# Mutating a minibinder against a glucose transporter subunit

The target is subunit IIA of a PTS glucose transporter from Actinomycetes, part of the system bacteria use to phosphorylate sugars as they import them. Its binding site spans helices, strands and loops, mixing hydrophobic side chains with histidines and charged residues.

Target sequence: MSIEIACPVSGEVTDLSSVSDPVFAQGIVGPGTAIYPARGGTVVRALAPLGGRVVTMHPHAFVVESPDGVRVLVHLGIDTVKLRGEGFTPLVSVGDEVRVGDILIRWDITAARDAELDLVVPVIVLDIGDREVTPLVWPGTPALEGGPLLRLS

The starting binder has 64 residues in four helices: MSKKEKTLKELKEKLEEAKKAEGKSKEEQYEILEKNGHVLLVINDNPSVGELVEMLEKAIKKLE

In silico complex, binder last:
Amino acid sequence: MSIEIACPVSGEVTDLSSVSDPVFAQGIVGPGTAIYPARGGTVVRALAPLGGRVVTMHPHAFVVESPDGVRVLVHLGIDTVKLRGEGFTPLVSVGDEVRVGDILIRWDITAARDAELDLVVPVIVLDIGDREVTPLVWPGTPALEGGPLLRLS
Amino acid sequence: MSKKEKTLKELKEKLEEAKKAEGKSKEEQYEILEKNGHVLLVINDNPSVGELVEMLEKAIKKLE
């Protein structure tokens, strides 16, 4: 059966292969997509892309694992770990149960923008085995937070 | 420098950083990888640093 992965941030979908960090762009972490945040203000919300448990939480990134064992990484910007949490407000902790659309991180992008870091948000499905990840929103088109983004089948 | 050559250079740099973290405590591993912007640390409980090194080595060999 297929599993739908929801869009964690509103923005414009772009090819994962175009992301500036080759670990993402070369598919080393896994398949997925990327979203350039569309909000005109300085605050971006990152939502849970599927229901499950938070298994990794950092100020700039998280992984949610569904009851079926599907894991999705959401990574806010590139090299943003170097900000050491500046601008990021985690709203949940490792072990918390979440539902699609719950806000997990609030991100004030000012520090990342001032440091001229790439704001793109990779969304990666981990450890897919023989399964396939299919985009539900094509590169160059907008996606709304909480809406369809990827299908794992 | 070609796009492929730039990619290989960046991956080799990340591999070197990951190798420095190998065998260290979890806190030290995070410190080393965080300071050097290593994106894979975020999912580091799965893979481990040793697995990260192996993944990077395989990716580099494939591109070479």
């Amino acid at each position: 059966m297929s599993i739908e992965i929801a869009c964690p941030v509103s923005g414009e979908v772009t090819d994962l292969s175009s992301v500036s960090d080759p670990v993402f762009a070369q598919g080393i972490v896994g398949p997925g997509t990327a979203i350039y945040p569309a909000r005109g203000g300085t605050v971006v919300r990152a939502l849970a892309p599927l229901g499950g448990r938070v298994v990794t939480m950092h100020p700039h990134a998280f992984v949610v694992e569904s009851p079926d064992g599907v894991r999705v990484l959401v990574h806010l910007g590139i090299d943003t770990v170097k900000l050491r949490g500046e601008g990021f407000t985690p709203l949940v902790s490792v072990g918390d149960e979440v539902r699609v659309g719950d806000i997990l991180i609030r991100w004030d992008i000012t520090a990342a923008r001032d440091a001229e870091l790439d704001l793109v948000v990779p969304v990666i499905v981990l450890d897919i085995g023989d399964r396939e990840v299919t985009p539900l929103v094509w590169p160059g088109t907008p996606a709304l937070e909480g809406g369809p983004l990827l299908r794992l089948s | 420098m070609s796009k492929k050559e730039k990619t290989l250079k960046e991956l080799k740099e990340k591999l070197e950083e990951a190798k420095k973290a190998e065998g260290k405590s979890k806190e030290e591993q995070y410190e080393i990888l965080e300071k050097n912007g290593h994106v894979l640390l975020v999912i580091n409980d799965n893979p481990s640093v040793g697995e990260l090194v192996e993944m990077l080595e395989k990716a580099i060999k494939k591109l070479e």

Every structure and binding outcome here is a computed prediction, not a measurement. Each mutant is built on the best design so far, the baseline, and compared with it.

## Glu31 to Tyr

Glu31, in the binder's second helix, has no lasting contact with the target. Here's the takeaway for tyrosine: predicted binding deteriorates. The mutant cannot be placed reliably on the target, so contacts offer no explanation.

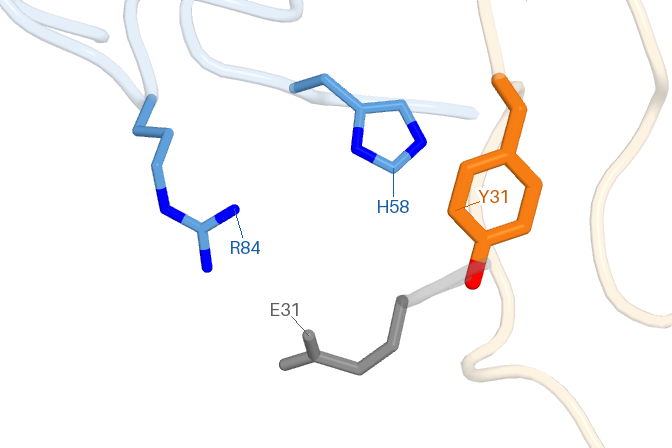
Glu31 (gray) to Tyr (orange), overlaid on the baseline pose, with target His58 and Arg84 in blue. Throughout, dashed lines are the polar contacts of just the one model drawn; the description keeps to bonds found in a majority of the models.

## Glu10 to Tyr and Lys14 to Val

In the binder's first helix, Glu10 rests against target Pro22, while Lys14 forms a salt bridge with target Asp21 and touches Val23. The double change is roughly neutral for predicted binding, and the baseline stays.

Tyr10 keeps the proline contact and hydrogen bonds to target Asp21, and Val14 still meets target Val23. The hydrogen bond and extra packing elsewhere may offset the lost salt bridge.

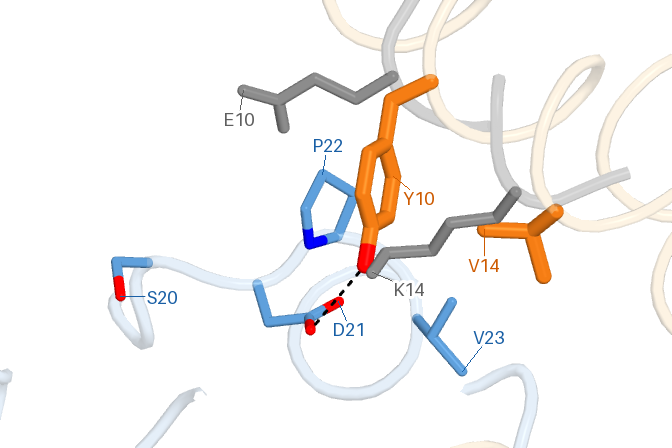
Glu10 to Tyr and Lys14 to Val, with target Asp21, Pro22 and Val23.

## Val39 to Gly

Let's talk about glycine in place of Val39, which reaches from the binder's third helix to target Val23, Phe24 and His75. It hurts predicted binding.

No dependable pose emerges. Glycine probably leaves this largely hydrophobic patch uncovered, and its flexibility may also loosen the helix.

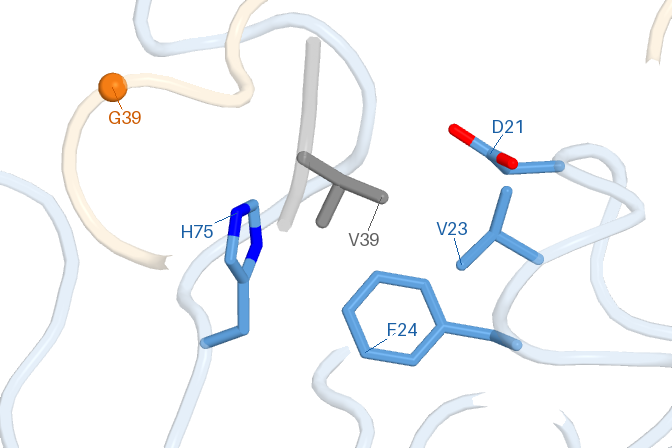
Val39 to Gly, overlaid on the baseline pose, with target Val23, Phe24 and His75.

## Leu41 to Tyr

Binder Leu41, on the same helix, only grazes target His58. The tyrosine mutant is predicted to bind about as well as the baseline and is not kept. The ring also just brushes that histidine, so its bulk apparently adds little.

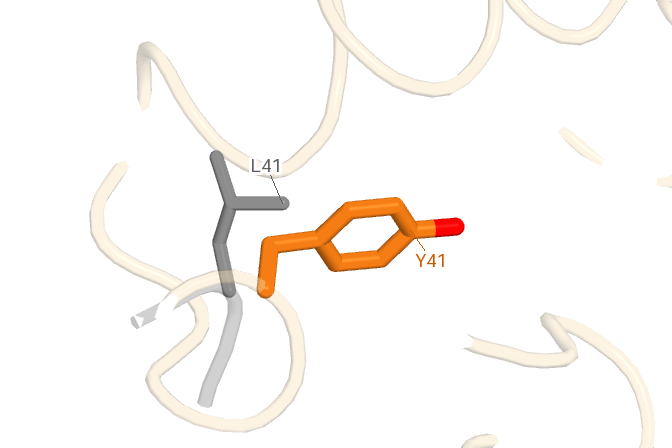
Leu41 to Tyr, with no target residue close enough to draw.

## Ile43 to Leu

Also in the third helix, binder Ile43 makes marginal contact with target Val29. Leucine is a predicted improvement on the baseline and is carried forward.

Leu43 packs against target Val29 and Leu126. Leucine is the same size as isoleucine but branches farther from the backbone, which likely fits these hydrophobic partners better.

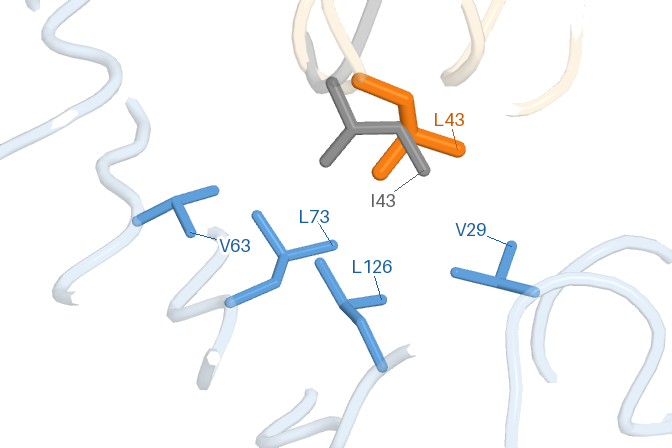
Ile43 to Leu, with target Val29, Val63, Leu73 and Leu126.

## Asn46 to Val

Asn46, at the end of the binder's third helix, skims target Arg71 and Asp127. The takeaway for valine: modelled binding deteriorates.

Val46 only grazes target Arg71. In this baseline, it may give up a polar group without gaining useful packing.

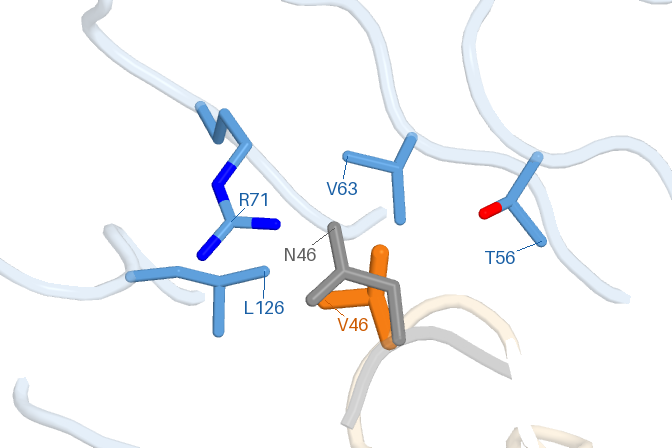
Asn46 to Val, with the old binder overlaid on the new pose, near target Thr56, Arg71 and Leu126.

## Pro47 to Phe

Binder Pro47 sits in a loop, with no consistent target contact. The change to phenylalanine helps predicted binding and joins the baseline.

Phe47 reaches target Val29. Binder Asp45 and Asn46 gain hydrogen bonds to target His58 and Thr56, respectively, while binder Val42 loses target Leu73. Both the ring's packing and a backbone freed from proline could contribute.

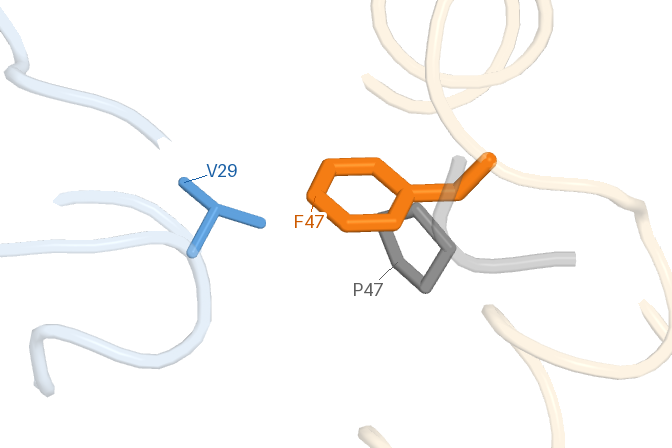
Pro47 to Phe, with target Val29.

## Glu10 to Val

Let's turn to valine in place of binder Glu10, which lies against target Pro22. It hurts predicted binding.

Val10 touches the same proline, so contacts don't explain the loss. Valine's lower preference for helices is one possible cause.

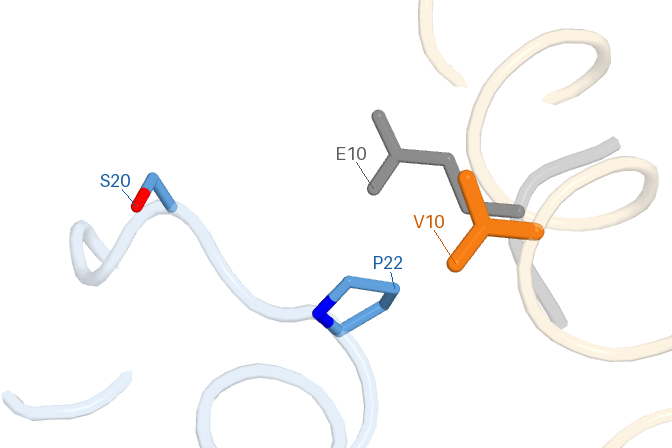
Glu10 to Val, with target Ser20 and Pro22.

## Thr7 to Ile and Asn46 to Val

Thr7, in the binder's first helix, touches target Gln26. Binder Asn46 now hydrogen bonds to target Thr56 and Arg71 and meets Leu126. The double mutant is predicted to bind better than the baseline and replaces it.

Ile7 stays against target Gln26, and Val46 keeps target Leu126 but loses the hydrogen bonds. Val46 alone was unfavorable earlier, so either Ile7 supplies the gain or Phe47 has changed what suits position 46. Neither mutation can be credited separately.

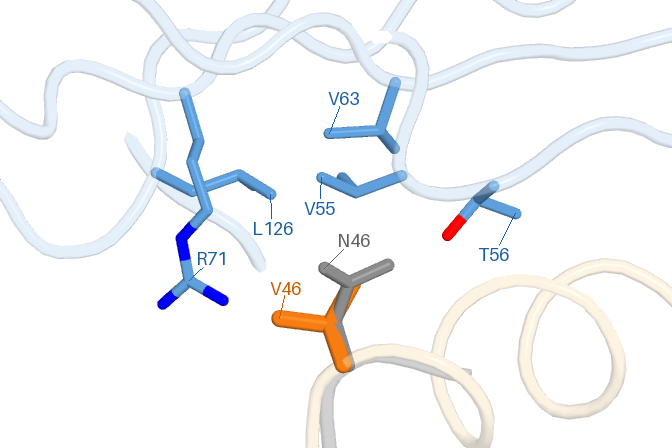
Asn46 to Val, with target Thr56, Val63, Arg71 and Leu126.

## His38 to Arg, Val39 to Ile and Leu63 to Ser

In the binder's third helix, His38 contacts target Asp79 and Val81, and Val39 contacts target Val23 and Phe24. Leu63, in the fourth, brushes target Gln26. This trio is a large predicted regression from the baseline.

Arg38 gains a salt bridge with target Asp79 but approaches the target's positive Lys82. Ile39 adds target His75, and Ser63 remains peripheral. Charge repulsion, crowding or a less stable binder fold could each outweigh the new contacts.

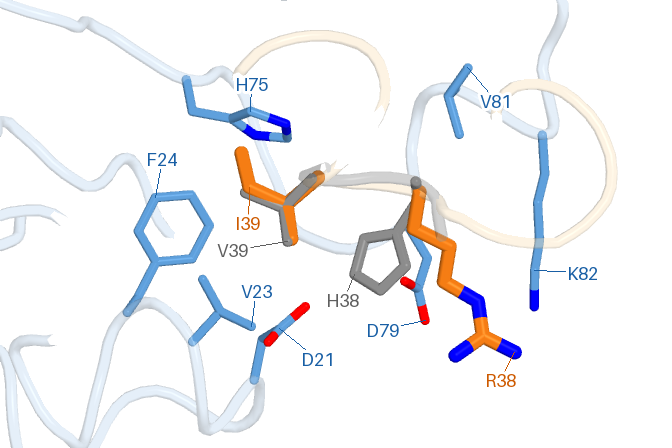
Val39 to Ile and His38 to Arg, with target Phe24, His75, Asp79 and Lys82.

## Lys14 to Asp and His38 to Leu

Binder Lys14 pairs with target Asp21 and touches Val23, while binder His38 lies against target Asp79 and Val81. Here's the takeaway for swapping in aspartate and leucine: predicted binding deteriorates sharply.

Asp14 puts a negative charge beside target Asp21, and Leu38 finds no stable partner. Repulsion and lost packing plausibly add up.

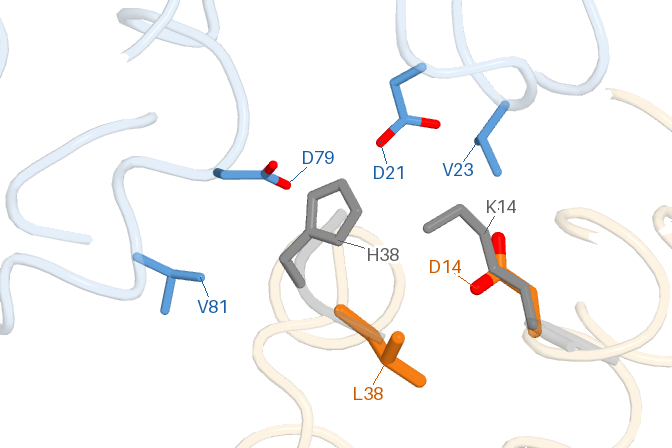
His38 to Leu and Lys14 to Asp, with target Asp21, Val23, Asp79 and Val81.

## His38 to Gln

Binder His38 again starts against target Asp79 and Val81. The change to glutamine is about neutral for predicted binding and is not adopted. Gln38 retains only target Asp79, suggesting that the histidine ring is dispensable.

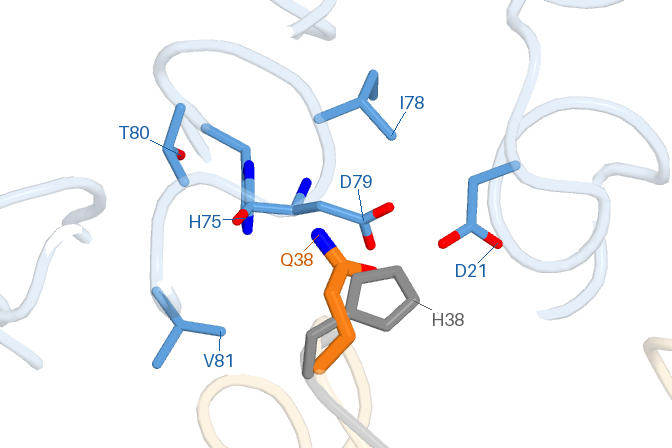
His38 to Gln, with target His75, Asp79 and Val81.

## Lys14 to Asp

Let's look at aspartate alone in place of binder Lys14, the partner of target Asp21 and Val23. It hurts predicted binding.

The salt bridge and packing vanish, leaving two negative charges close together, which likely explains the loss. The drop is smaller than with Leu38 included.

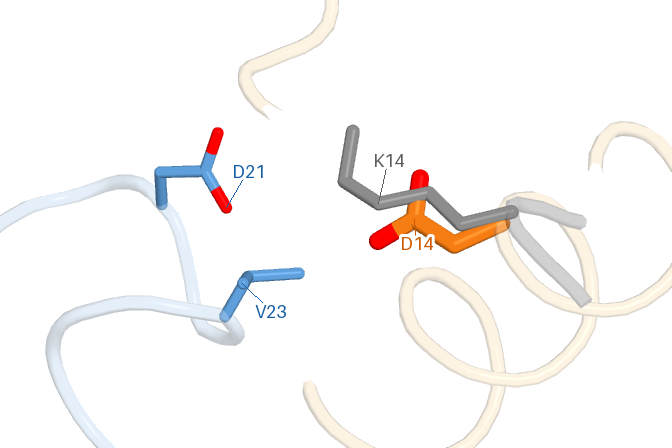
Lys14 to Asp, with target Asp21 and Val23.

## Lys14 to Asp, His38 to Leu and Leu41 to Val

Binder Lys14 bridges to target Asp21, binder His38 meets target Asp79 and Val81, and binder Leu41 now rests on target His58. The triple mutant is predicted to bind better than the baseline, and all three mutations are kept.

Val41 contacts target Val81, and Leu38 packs against target Asp79 and Val81. Binder Leu11, Val39 and Val42 add contacts with target Val23, Asp21 and His75, respectively, although Asp14 still faces a like charge.

Only Val41 separates this mutant from the much poorer Asp14 and Leu38 pair, so it makes the difference in this setting. Its shorter side chain may let the helix settle more snugly.

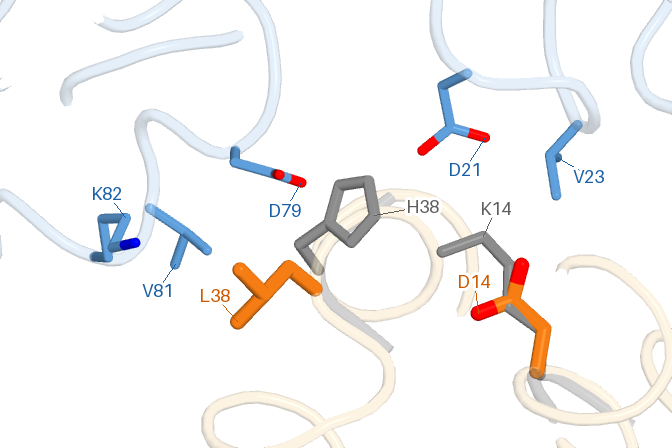
His38 to Leu and Lys14 to Asp, with target Asp21, Asp79, Val81 and Lys82.

## Val41 to Tyr, Asp45 to Gln and Ala59 to Thr

Binder Val41 touches target Val81, and binder Asp45 meets target Thr56 and hydrogen bonds to His58. Ala59, in the binder's fourth helix, sits against target Ile28. Together, these mutations are a large predicted step down from the baseline.

The bound arrangement is uncertain. All three side chains grow, so crowding is plausible, but none can be singled out.

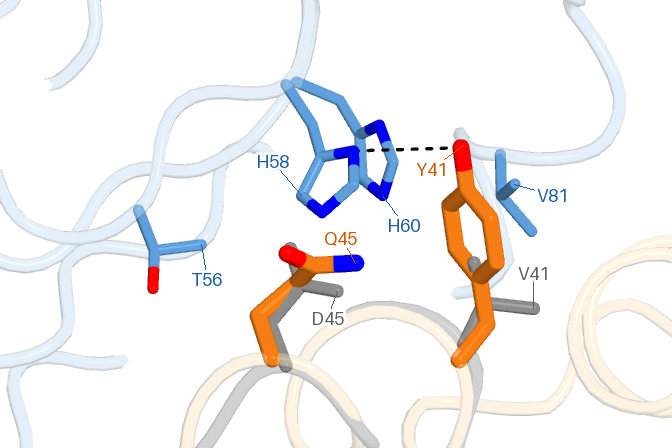
Asp45 to Gln and Val41 to Tyr, with target Thr56, His58, His60 and Val81.

## Leu63 to Val

Binder Leu63 has only glancing contact with target Gln26. The takeaway for valine: predicted binding deteriorates greatly.

Val63 is just as peripheral, but binder Leu11 loses target Val23 and Ile28, and binder Leu38 loses target Asp79. Leu63 may support the binder's own fold, which would also fit the poor result of the mutant containing Ser63.

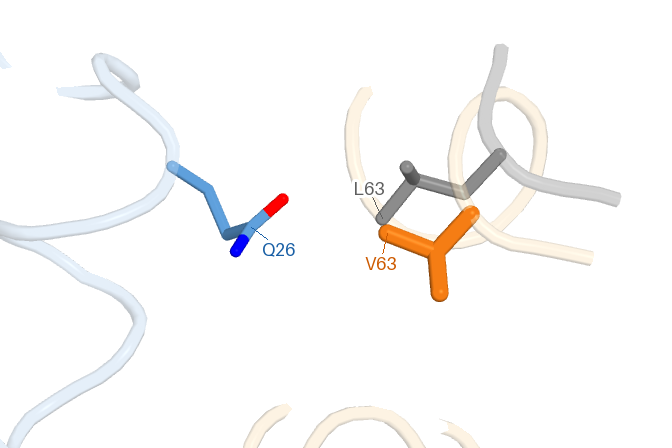
Leu63 to Val, with target Gln26.

## What this target wants

The best design carries Thr7 to Ile, Lys14 to Asp, His38 to Leu, Leu41 to Val, Ile43 to Leu, Asn46 to Val and Pro47 to Phe. It is predicted to bind far better than the start, with a confidently modelled interface.

Final sequence: MSKKEKILKELKEDLEEAKKAEGKSKEEQYEILEKNGLVLVVLNDVFSVGELVEMLEKAIKKLE

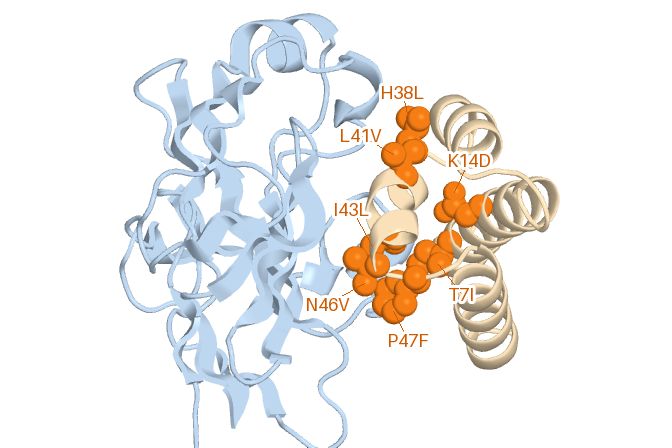
The final complex, with the target pale blue, the binder pale orange and mutated side chains as orange spheres.

The predictions favor a mostly aliphatic face on the binder's third helix. Its Leu38 and Val41 cover target Val81, its Val39 meets target Val23 and Phe24, and its Val42 lies among target His58, His60, Ala61 and His75. Farther along, binder Leu43 and Val46 reach target Val29 and Leu126, respectively, while binder Asp45 hydrogen bonds to target His58. Phenylalanine is favored over proline at binder position 47, although its direct contact does not persist in the final model.

The first and fourth helices add hydrophobic support, with binder Leu11, Met55 and Ala59 gathered around target Ile28 and binder Ile7 against target Gln26.

On the binder, the predictions argue against glycine at 39, tyrosine at 31, valine at 10 and shortening Leu63. Aspartate at 14 is unfavorable alone and survives only alongside Leu38 and Val41, so its repulsion with target Asp21 is best read as a tolerated cost. Overall, the predictions favor well-fitted hydrophobic side chains, each judged together with its neighbors.